# Designing a minibinder against an anti-sigma factor antagonist

The target is an anti-sigma factor antagonist from Bacillales.

Target sequence: MEQKTATLQVEEKDTYMIIKFSGHLQYGLIEEVKKQLQTTPFTEGRNFILDMSNVQNIDSTGFGMIVNFAKKVSQNNKKIAIIVVDTFVRRLFSISQCDKIFPIVESEAAALGIIKQPIETELSITDY

Starting binder: SDKIDERIEENIKNLEHLPEDAFDEFAFILEKAIRVLPEEEREYWLRRLEEKVERILRRRRRRR

Co-folded model of the target and the binder:
């Protein structure tokens, strides 16, 4: 009999936070993760990396949790990057067009490259 | 593969737990995800999705 779980681990770095999700971010399994995420201090003005590299599946309940948190970070004028390695999960993010709203990358190195960029650099590209 | 089949099945199963606005959006997402599967698996999962969506829509009409 297969047992499915969802877990969350927070790693605080000097200038950013990494939130690592594991397992099955889906209805019936996600309640403890949602509670833990709600206590994460995004009001401290830090950039975030959401590391989903160990997520085996996600449904719309999990999508809603991720999107809601990412929107809150953006509302505080901070950057967020989401690490998704699994091709099926990455396809779900692409089809939902979440990759047009939030950076979706395949590694922590790429995520760091995203969150360390100045926000204003993106606005000046088209002036030339 | 066996992992993709399981993930699709769980996503279809859990559609009924979504609020009305999220249901429409995620059902569309699942349909598109199924359409990128190998052809031999595609028809099976599209039918499974369609059957579940119809069941959910019948329940929503009955409860309104």
């Amino acid at each position: 009999m297969e047992q499915k779980t969802a877990t969350l681990q927070v790693e605080e770095k000097d200038t950013y936070m990494i939130i690592k999700f594991s397992g099955h971010l889906q209805y019936g399994l996600i309640e403890e993760v949602k509670k833990q995420l709600q206590t994460t201090p995004f009001t401290e003005g830090r950039n975030f990396i959401l590391d989903m590299s160990n997520v085996q599946n996600i449904d719309s309940t999990g999508f809603g949790m991720i999107v809601n948190f990412a929107k809150k970070v953006s509302q505080n004028n901070k950057k967020i990057a989401i690490i998704v390695v699994d091709t099926f999960v990455r396809r779900l993010f692409s089809i939902s067009q979440c990759d047009k709203i939030f950076p979706i990358v395949e590694s922590e190195a790429a995520a760091l490259g995203i969150i360390k960029q100045p926000i204003e650099t993106e606005l000046s590209i088209t002036d030339y | 593969s066996d992992k993709i089949d399981e993930r699709i099945e769980e996503n279809i199963k859990n559609l009924e737990h979504l609020p009305e606005d999220a249901f429409d959006e995620f059902a569309f997402i699942l349909e598109k995800a199924i359409r990128v599967l190998p052809e031999e698996e595609r028809e099976y999962w599209l039918r499974r999705l369609e059957e579940k969506v119809e069941r959910i829509l019948r329940r929503r009409r009955r409860r309104r």

Every structure and every effect on binding described here is a computational prediction rather than a measurement.

## 1. Glu6→Pro + Ile8→Asn

The binder mutant Glu6→Pro + Ile8→Asn is predicted to be harmful, so the starting design remains the incumbent, the best design so far. In binder helix 1, Glu6 forms a salt bridge with target Lys4, and Ile8 rests against target Phe88. The mutant cannot be placed reliably on the target. Proline may distort the helix, and asparagine may suit a hydrophobic contact poorly, but the two effects cannot be separated.

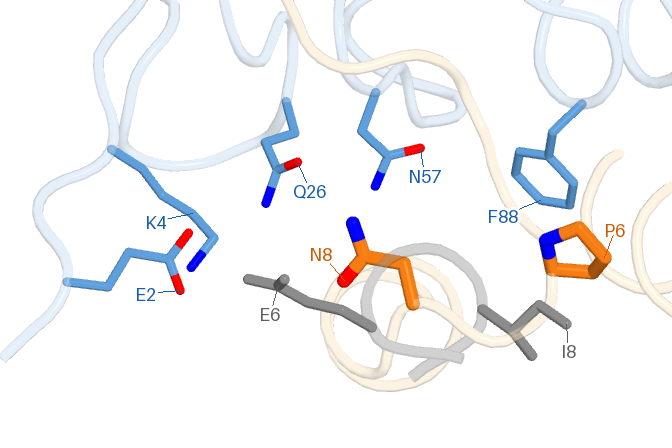
Glu6→Pro + Ile8→Asn is overlaid on the earlier pose, with old side chains gray, new ones orange, and target residues, including Lys4 and Phe88, blue. The close-ups each come from a single predicted structure, whose polar contacts are dashed; only those that persist from model to model count as bonds in the text.

## 2. Arg7→Thr

Predicted affinity falls with Arg7→Thr. From helix 1, Arg7 hydrogen-bonds to the backbone of target Gln56, lies against target Asn57 and Phe88, and forms a salt bridge with target Asp86. No dependable binding mode emerges with threonine, whose short, branched side chain probably cannot reach the same partners.

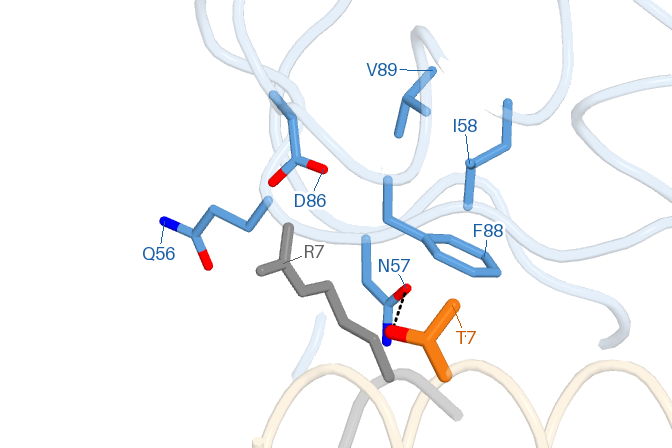
Arg7→Thr is shown with target Gln56, Asn57, Asp86 and Phe88.

## 3. Ile29→Arg

Ile29→Arg is expected to reduce affinity. Ile29, in binder helix 2, sits against target Leu92, Ile95 and Ser96, a largely hydrophobic stretch of helix. The mutant's placement is uncertain, but burying a charge against this surface is likely to be costly.

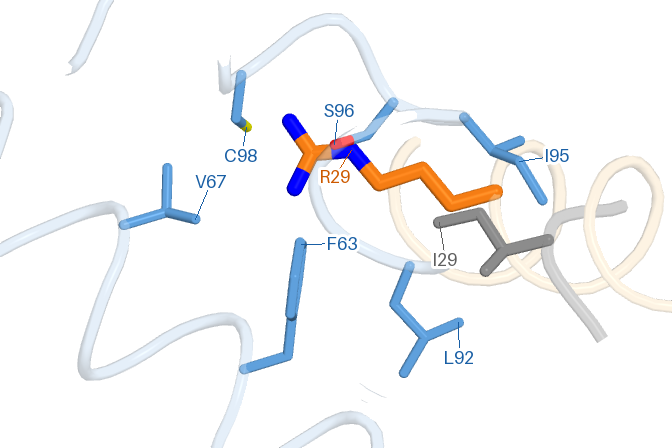
Ile29→Arg appears beside target Leu92, Ile95 and Ser96.

## 4. Arg7→Tyr

Arg7→Tyr is predicted to be deleterious. Arginine's links to target Gln56 and Asp86 give way to a complex too uncertain to interpret. Since both threonine and tyrosine do worse, bulk alone seems insufficient, and the site may need a flexible side chain that can position a polar tip.

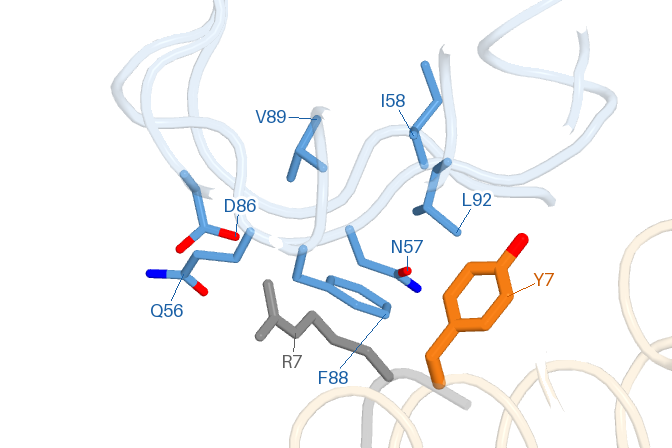
Arg7→Tyr is drawn among target Gln56, Asn57, Asp86 and Phe88.

## 5. Ile4→Tyr + Ala33→Ile

Ile4→Tyr + Ala33→Ile is predicted to be beneficial, and this mutant becomes the incumbent. In helix 1, Ile4 only grazes target Phe88, whereas tyrosine packs against it. In helix 2, Ala33 scarcely reaches target Phe88, Leu92 and Ile95, whereas isoleucine settles onto them. Target Leu92 also gains contact with binder Phe26 and loses it with binder Ile29.

The larger side chains plausibly fill gaps over a hydrophobic patch, although this mutant alone cannot apportion the credit.

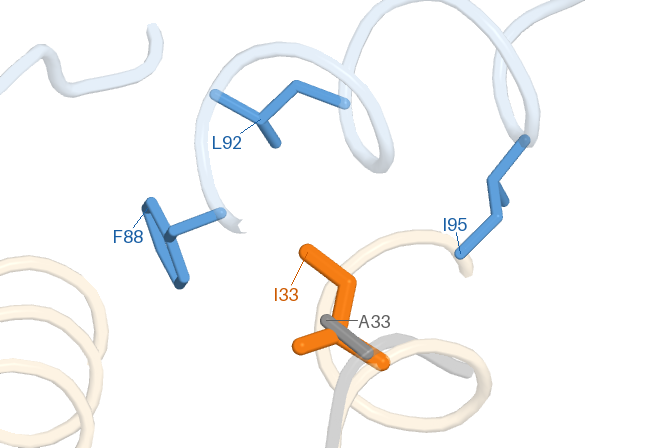
Ala33→Ile is shown with target Phe88, Leu92 and Ile95.

## 6. Tyr4→Leu

With Tyr4→Leu, predicted affinity falls sharply. The incumbent's Tyr4 leans on target Phe88, while the leucine mutant finds no convincing position on the target. Hydrophobic character alone is apparently not enough here.

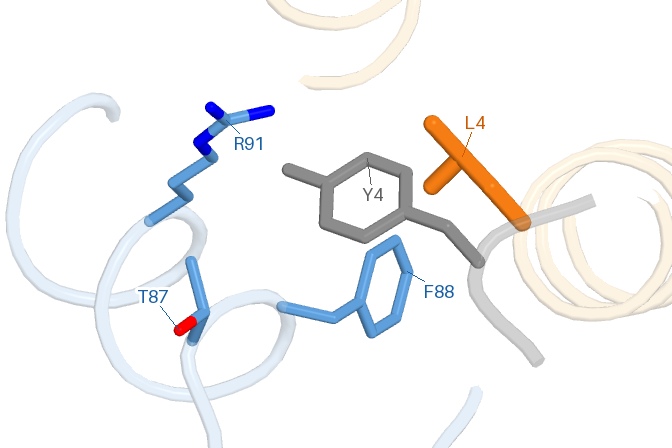
Tyr4→Leu appears near target Thr87, Phe88 and Arg91.

## 7. Ile8→Thr + Asn11→Arg

The mutant Ile8→Thr + Asn11→Arg is expected to be a weaker binder. In the incumbent's helix 1, Ile8 only brushes target Phe88, while Asn11 hydrogen-bonds to the backbone of target Ile58 and touches target Asp59. The new contacts cannot be assigned with confidence. A backbone hydrogen bond demands precise spacing, which arginine may overshoot, though threonine could also contribute to the loss.

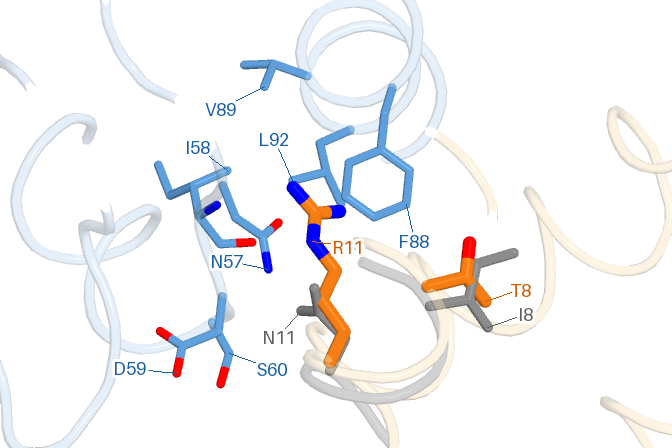
Ile8→Thr + Asn11→Arg is laid onto the earlier pose near target Ile58, Asp59 and Phe88.

## 8. Tyr4→Ile + Ala22→Gly

Tyr4→Ile + Ala22→Gly is predicted to be very harmful. The first swap removes the ring that meets target Phe88. The second alters a helix 2 residue with no persistent target contact, where glycine could loosen the fold. No reliable complex results, and either swap might be responsible.

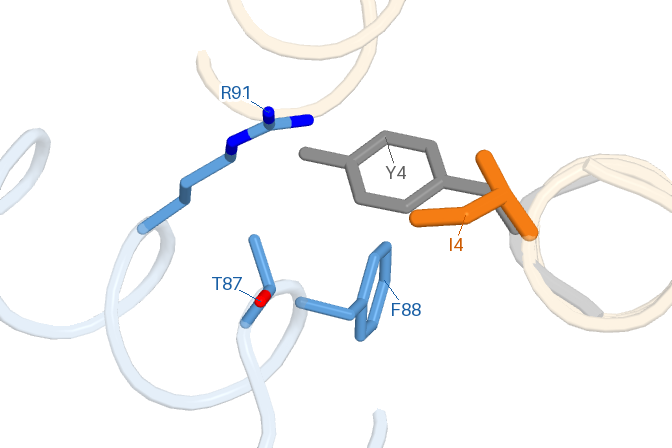
Tyr4→Ile is drawn with target Thr87, Phe88 and Arg91.

## 9. Glu10→Pro

Glu10→Pro is expected to reduce affinity. Binder Glu10 forms a salt bridge with target Lys4, whereas the mutant's binding mode is unresolved. Proline lacks both the negative charge and the backbone NH that helps hold helix 1 together, and either loss could matter.

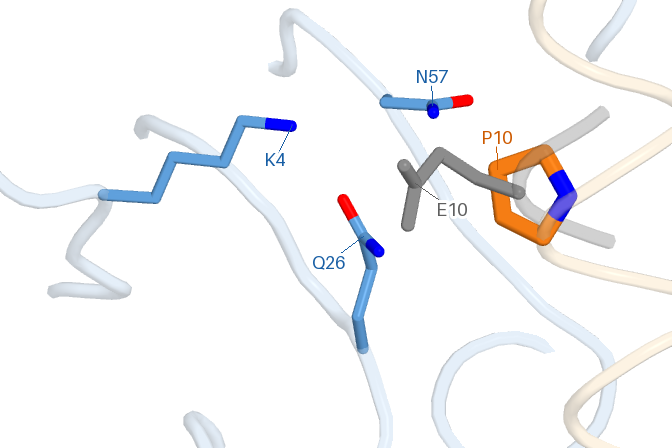
Glu10→Pro is shown beside target Lys4, Gln26 and Asn57.

## 10. Asn14→Gln

Asn14→Gln is predicted to be deleterious. Asn14, further along helix 1, hydrogen-bonds to target Asp59, but glutamine yields no trustworthy arrangement. The amide group is retained, so the extra methylene may simply carry it out of position.

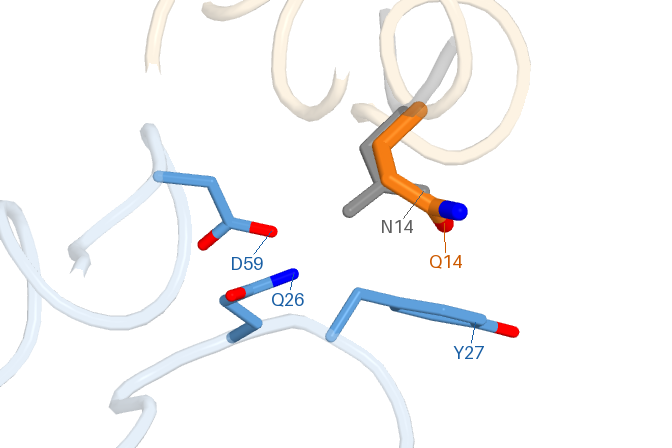
Asn14→Gln is superimposed on the earlier pose with target Gln26, Tyr27 and Asp59.

## 11. Tyr4→Phe + Asn14→Trp

A much weaker binder is expected from Tyr4→Phe + Asn14→Trp. The incumbent's residues contact target Phe88 and Asp59 respectively, and their replacements cannot be located with any assurance. Phenylalanine drops a hydroxyl, while tryptophan puts a bulky ring in place of a small amide. The pair does not reveal which change costs more.

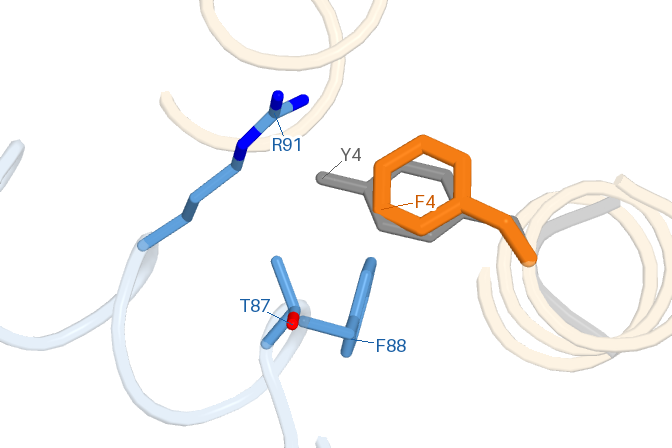
Tyr4→Phe appears with target Thr87, Phe88 and Arg91.

## 12. Tyr4→Ile

Tyr4→Ile on its own is expected to reduce affinity greatly. It restores the starting residue opposite target Phe88 while keeping binder Ile33, and the complex becomes poorly defined. The glycine is therefore not needed to explain mutant 8. It also appears that Tyr4 is important to the gain in mutant 5, which Ile33 cannot sustain alone.

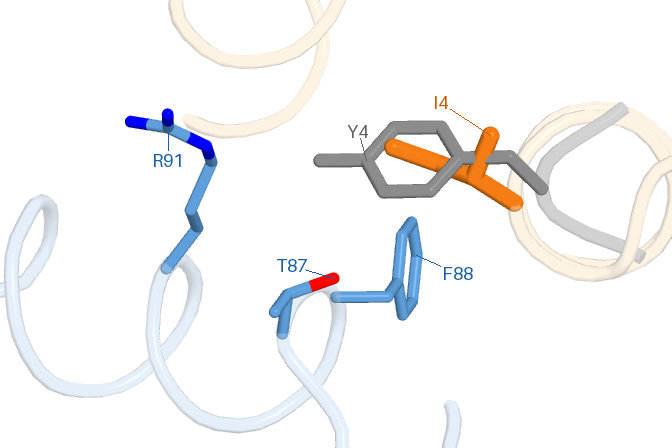
Tyr4→Ile is overlaid on the earlier pose beside target Thr87, Phe88 and Arg91.

## 13. Phe26→Arg

Predicted affinity falls steeply with Phe26→Arg. From helix 2, Phe26 lies against target Asp59, Ser60, Phe63 and Leu92, while the mutant has no clear docking position. Although an aspartate is nearby, arginine probably cannot replace a nonpolar ring next to the target's phenylalanine and leucine.

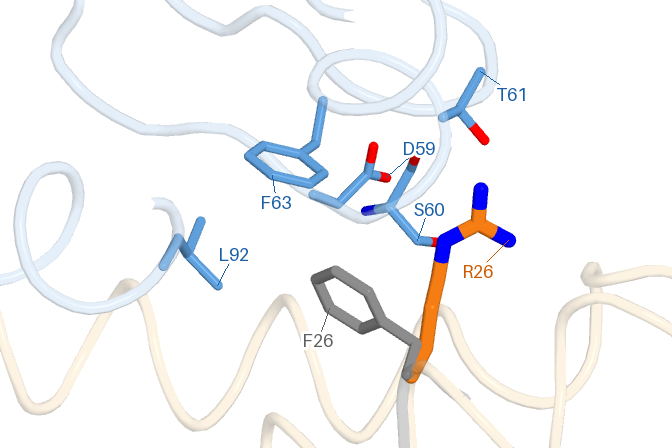
Phe26→Arg is laid onto the earlier pose among target Asp59, Ser60, Phe63 and Leu92.

## 14. Asn11→His

Asn11→His is predicted to be strongly deleterious. It replaces the amide that bonds to the backbone of target Ile58 and touches target Asp59, leaving no credible model of the interface. Histidine can also form hydrogen bonds, but its ring may not fit this close to the target loop. A need for a compact residue would also agree with mutant 7.

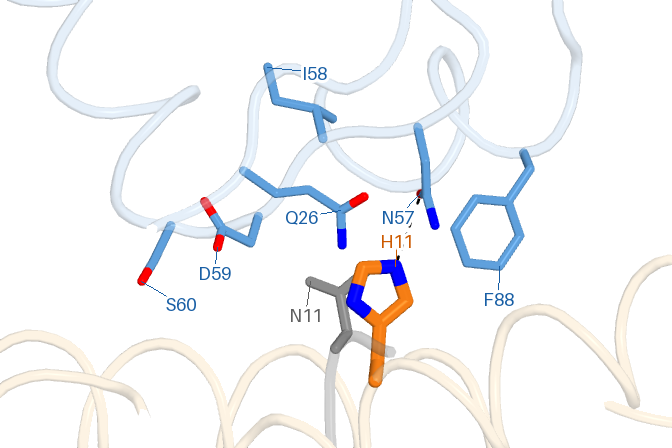
Asn11→His is shown near target Asn57, Ile58 and Asp59.

## 15. Tyr4→Phe

By itself, Tyr4→Phe is predicted to be very harmful. Phenylalanine keeps the ring that meets target Phe88, yet the mutant's placement is unreliable. With leucine and isoleucine also faring badly, the position seems to favor tyrosine specifically. The contacts do not explain why, since they show no hydrogen bond from its hydroxyl to the target.

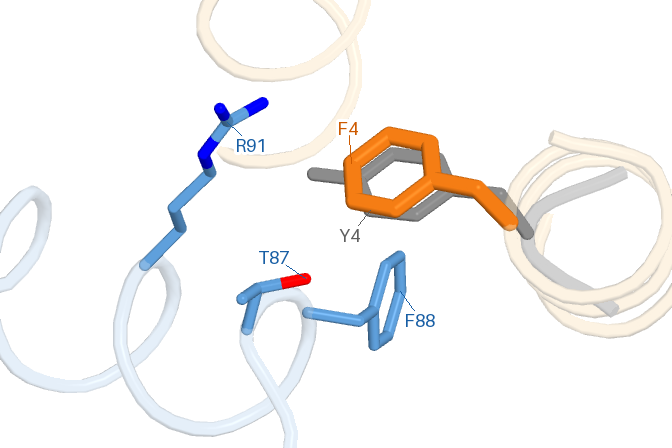
Tyr4→Phe is drawn beside target Thr87, Phe88 and Arg91.

## 16. Leu18→Arg

The Leu18→Arg mutant is expected to be a far weaker binder. Leu18 sits in the loop between binder helices 1 and 2 and touches target Ser60, whereas arginine's contacts remain undetermined. A long, charged side chain might crowd this spot or disturb the loop.

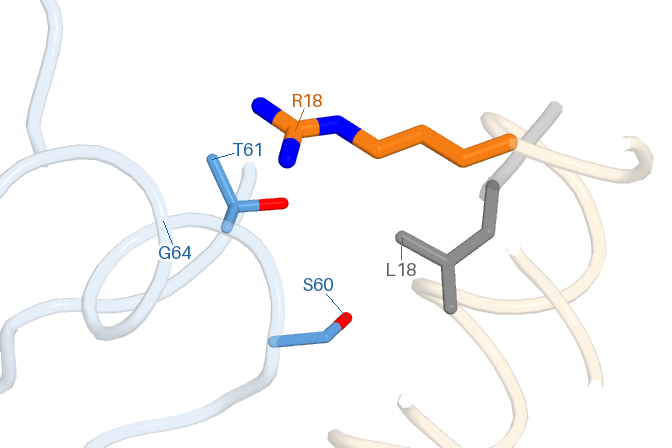
Leu18→Arg is superimposed on the earlier pose near target Ser60, Thr61 and Gly64.

## 17. Arg7→Gln

Arg7→Gln is expected to enhance affinity greatly, and the swap joins Tyr4 and Ile33 in the incumbent. Glutamine keeps the packing against target Asn57 and Phe88 and trades the salt bridge with target Asp86 for a hydrogen bond. It also bonds to the backbone of target Gln56, a contact that arginine makes in the starting design but lacks in mutant 5.

Elsewhere, binder Lys3 gains contact with target Gln56 and a salt bridge with target Asp86. Binder Ile8 closes onto target Phe88, while binder Phe26 loses touch with target Asp59. Glutamine plausibly offers the reach and flexibility that threonine and tyrosine lack, while fitting more snugly than arginine, though those two swaps were made in the starting design.

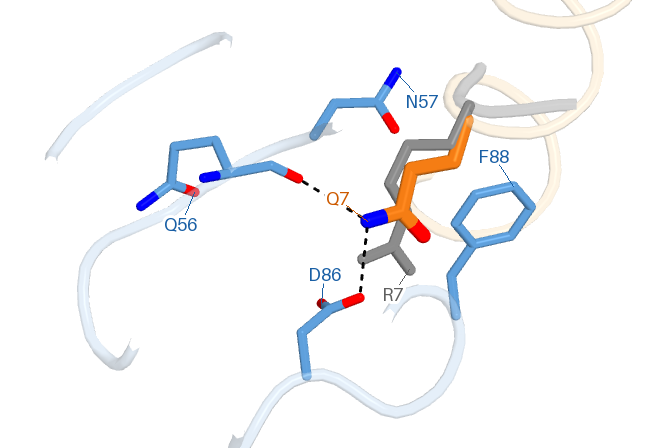
Arg7→Gln is shown with target Gln56, Asn57, Asp86 and Phe88.

## 18. Val36→Glu

Predicted affinity rises with Val36→Glu, and the swap is kept. In helix 2, Val36 merely rests against target Arg91, whereas glutamate forms a salt bridge with it. Binder Phe26 also gains packing against target Phe63. The likely benefit is a complementary charge at the rim of the hydrophobic patch.

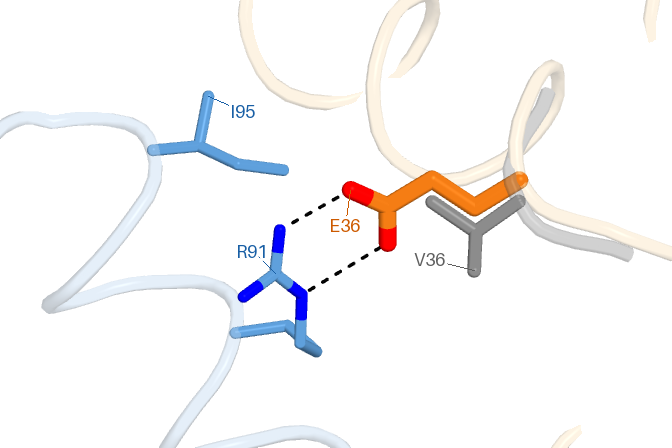
Val36→Glu appears beside target Arg91 and Ile95.

## What this target wants from a binder

The best design overall is mutant 18, carrying Ile4→Tyr + Arg7→Gln + Ala33→Ile + Val36→Glu. It is expected to be a far stronger binder than the starting design, and its interface is modelled with confidence.

Final binder: SDKYDEQIEENIKNLEHLPEDAFDEFAFILEKIIRELPEEEREYWLRRLEEKVERILRRRRRRR

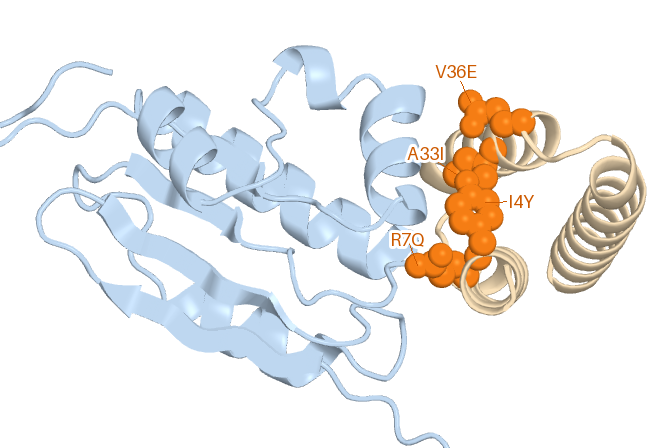
The whole final complex shows the target in pale blue and the binder in pale orange, with side chains that differ from the start as orange spheres.

The predictions favor covering the hydrophobic surface formed by target Phe63, Phe88, Leu92 and Ile95. On the binder, this means tyrosine at position 4 and nonpolar side chains such as Phe26, Ile29 and Ile33, although the separate benefit of Ile33 is not established.

Along the target loops, they favor amides of the appropriate length: binder Gln7 for target Gln56 and Asp86, binder Asn11 for the backbone of target Ile58, and binder Asn14 for target Asp59. Around these contacts, charges are matched. Binder Glu36 pairs with target Arg91, binder Lys3 with target Asp86, and binder Glu6 and Glu10 with target Lys4.

The predictions argue against arginine at the binder's nonpolar positions 18, 26 and 29, proline in helix 1, threonine or tyrosine at position 7, and larger residues at positions 11 and 14. Even swaps as conservative as Tyr4→Phe and Asn14→Gln are predicted to be harmful.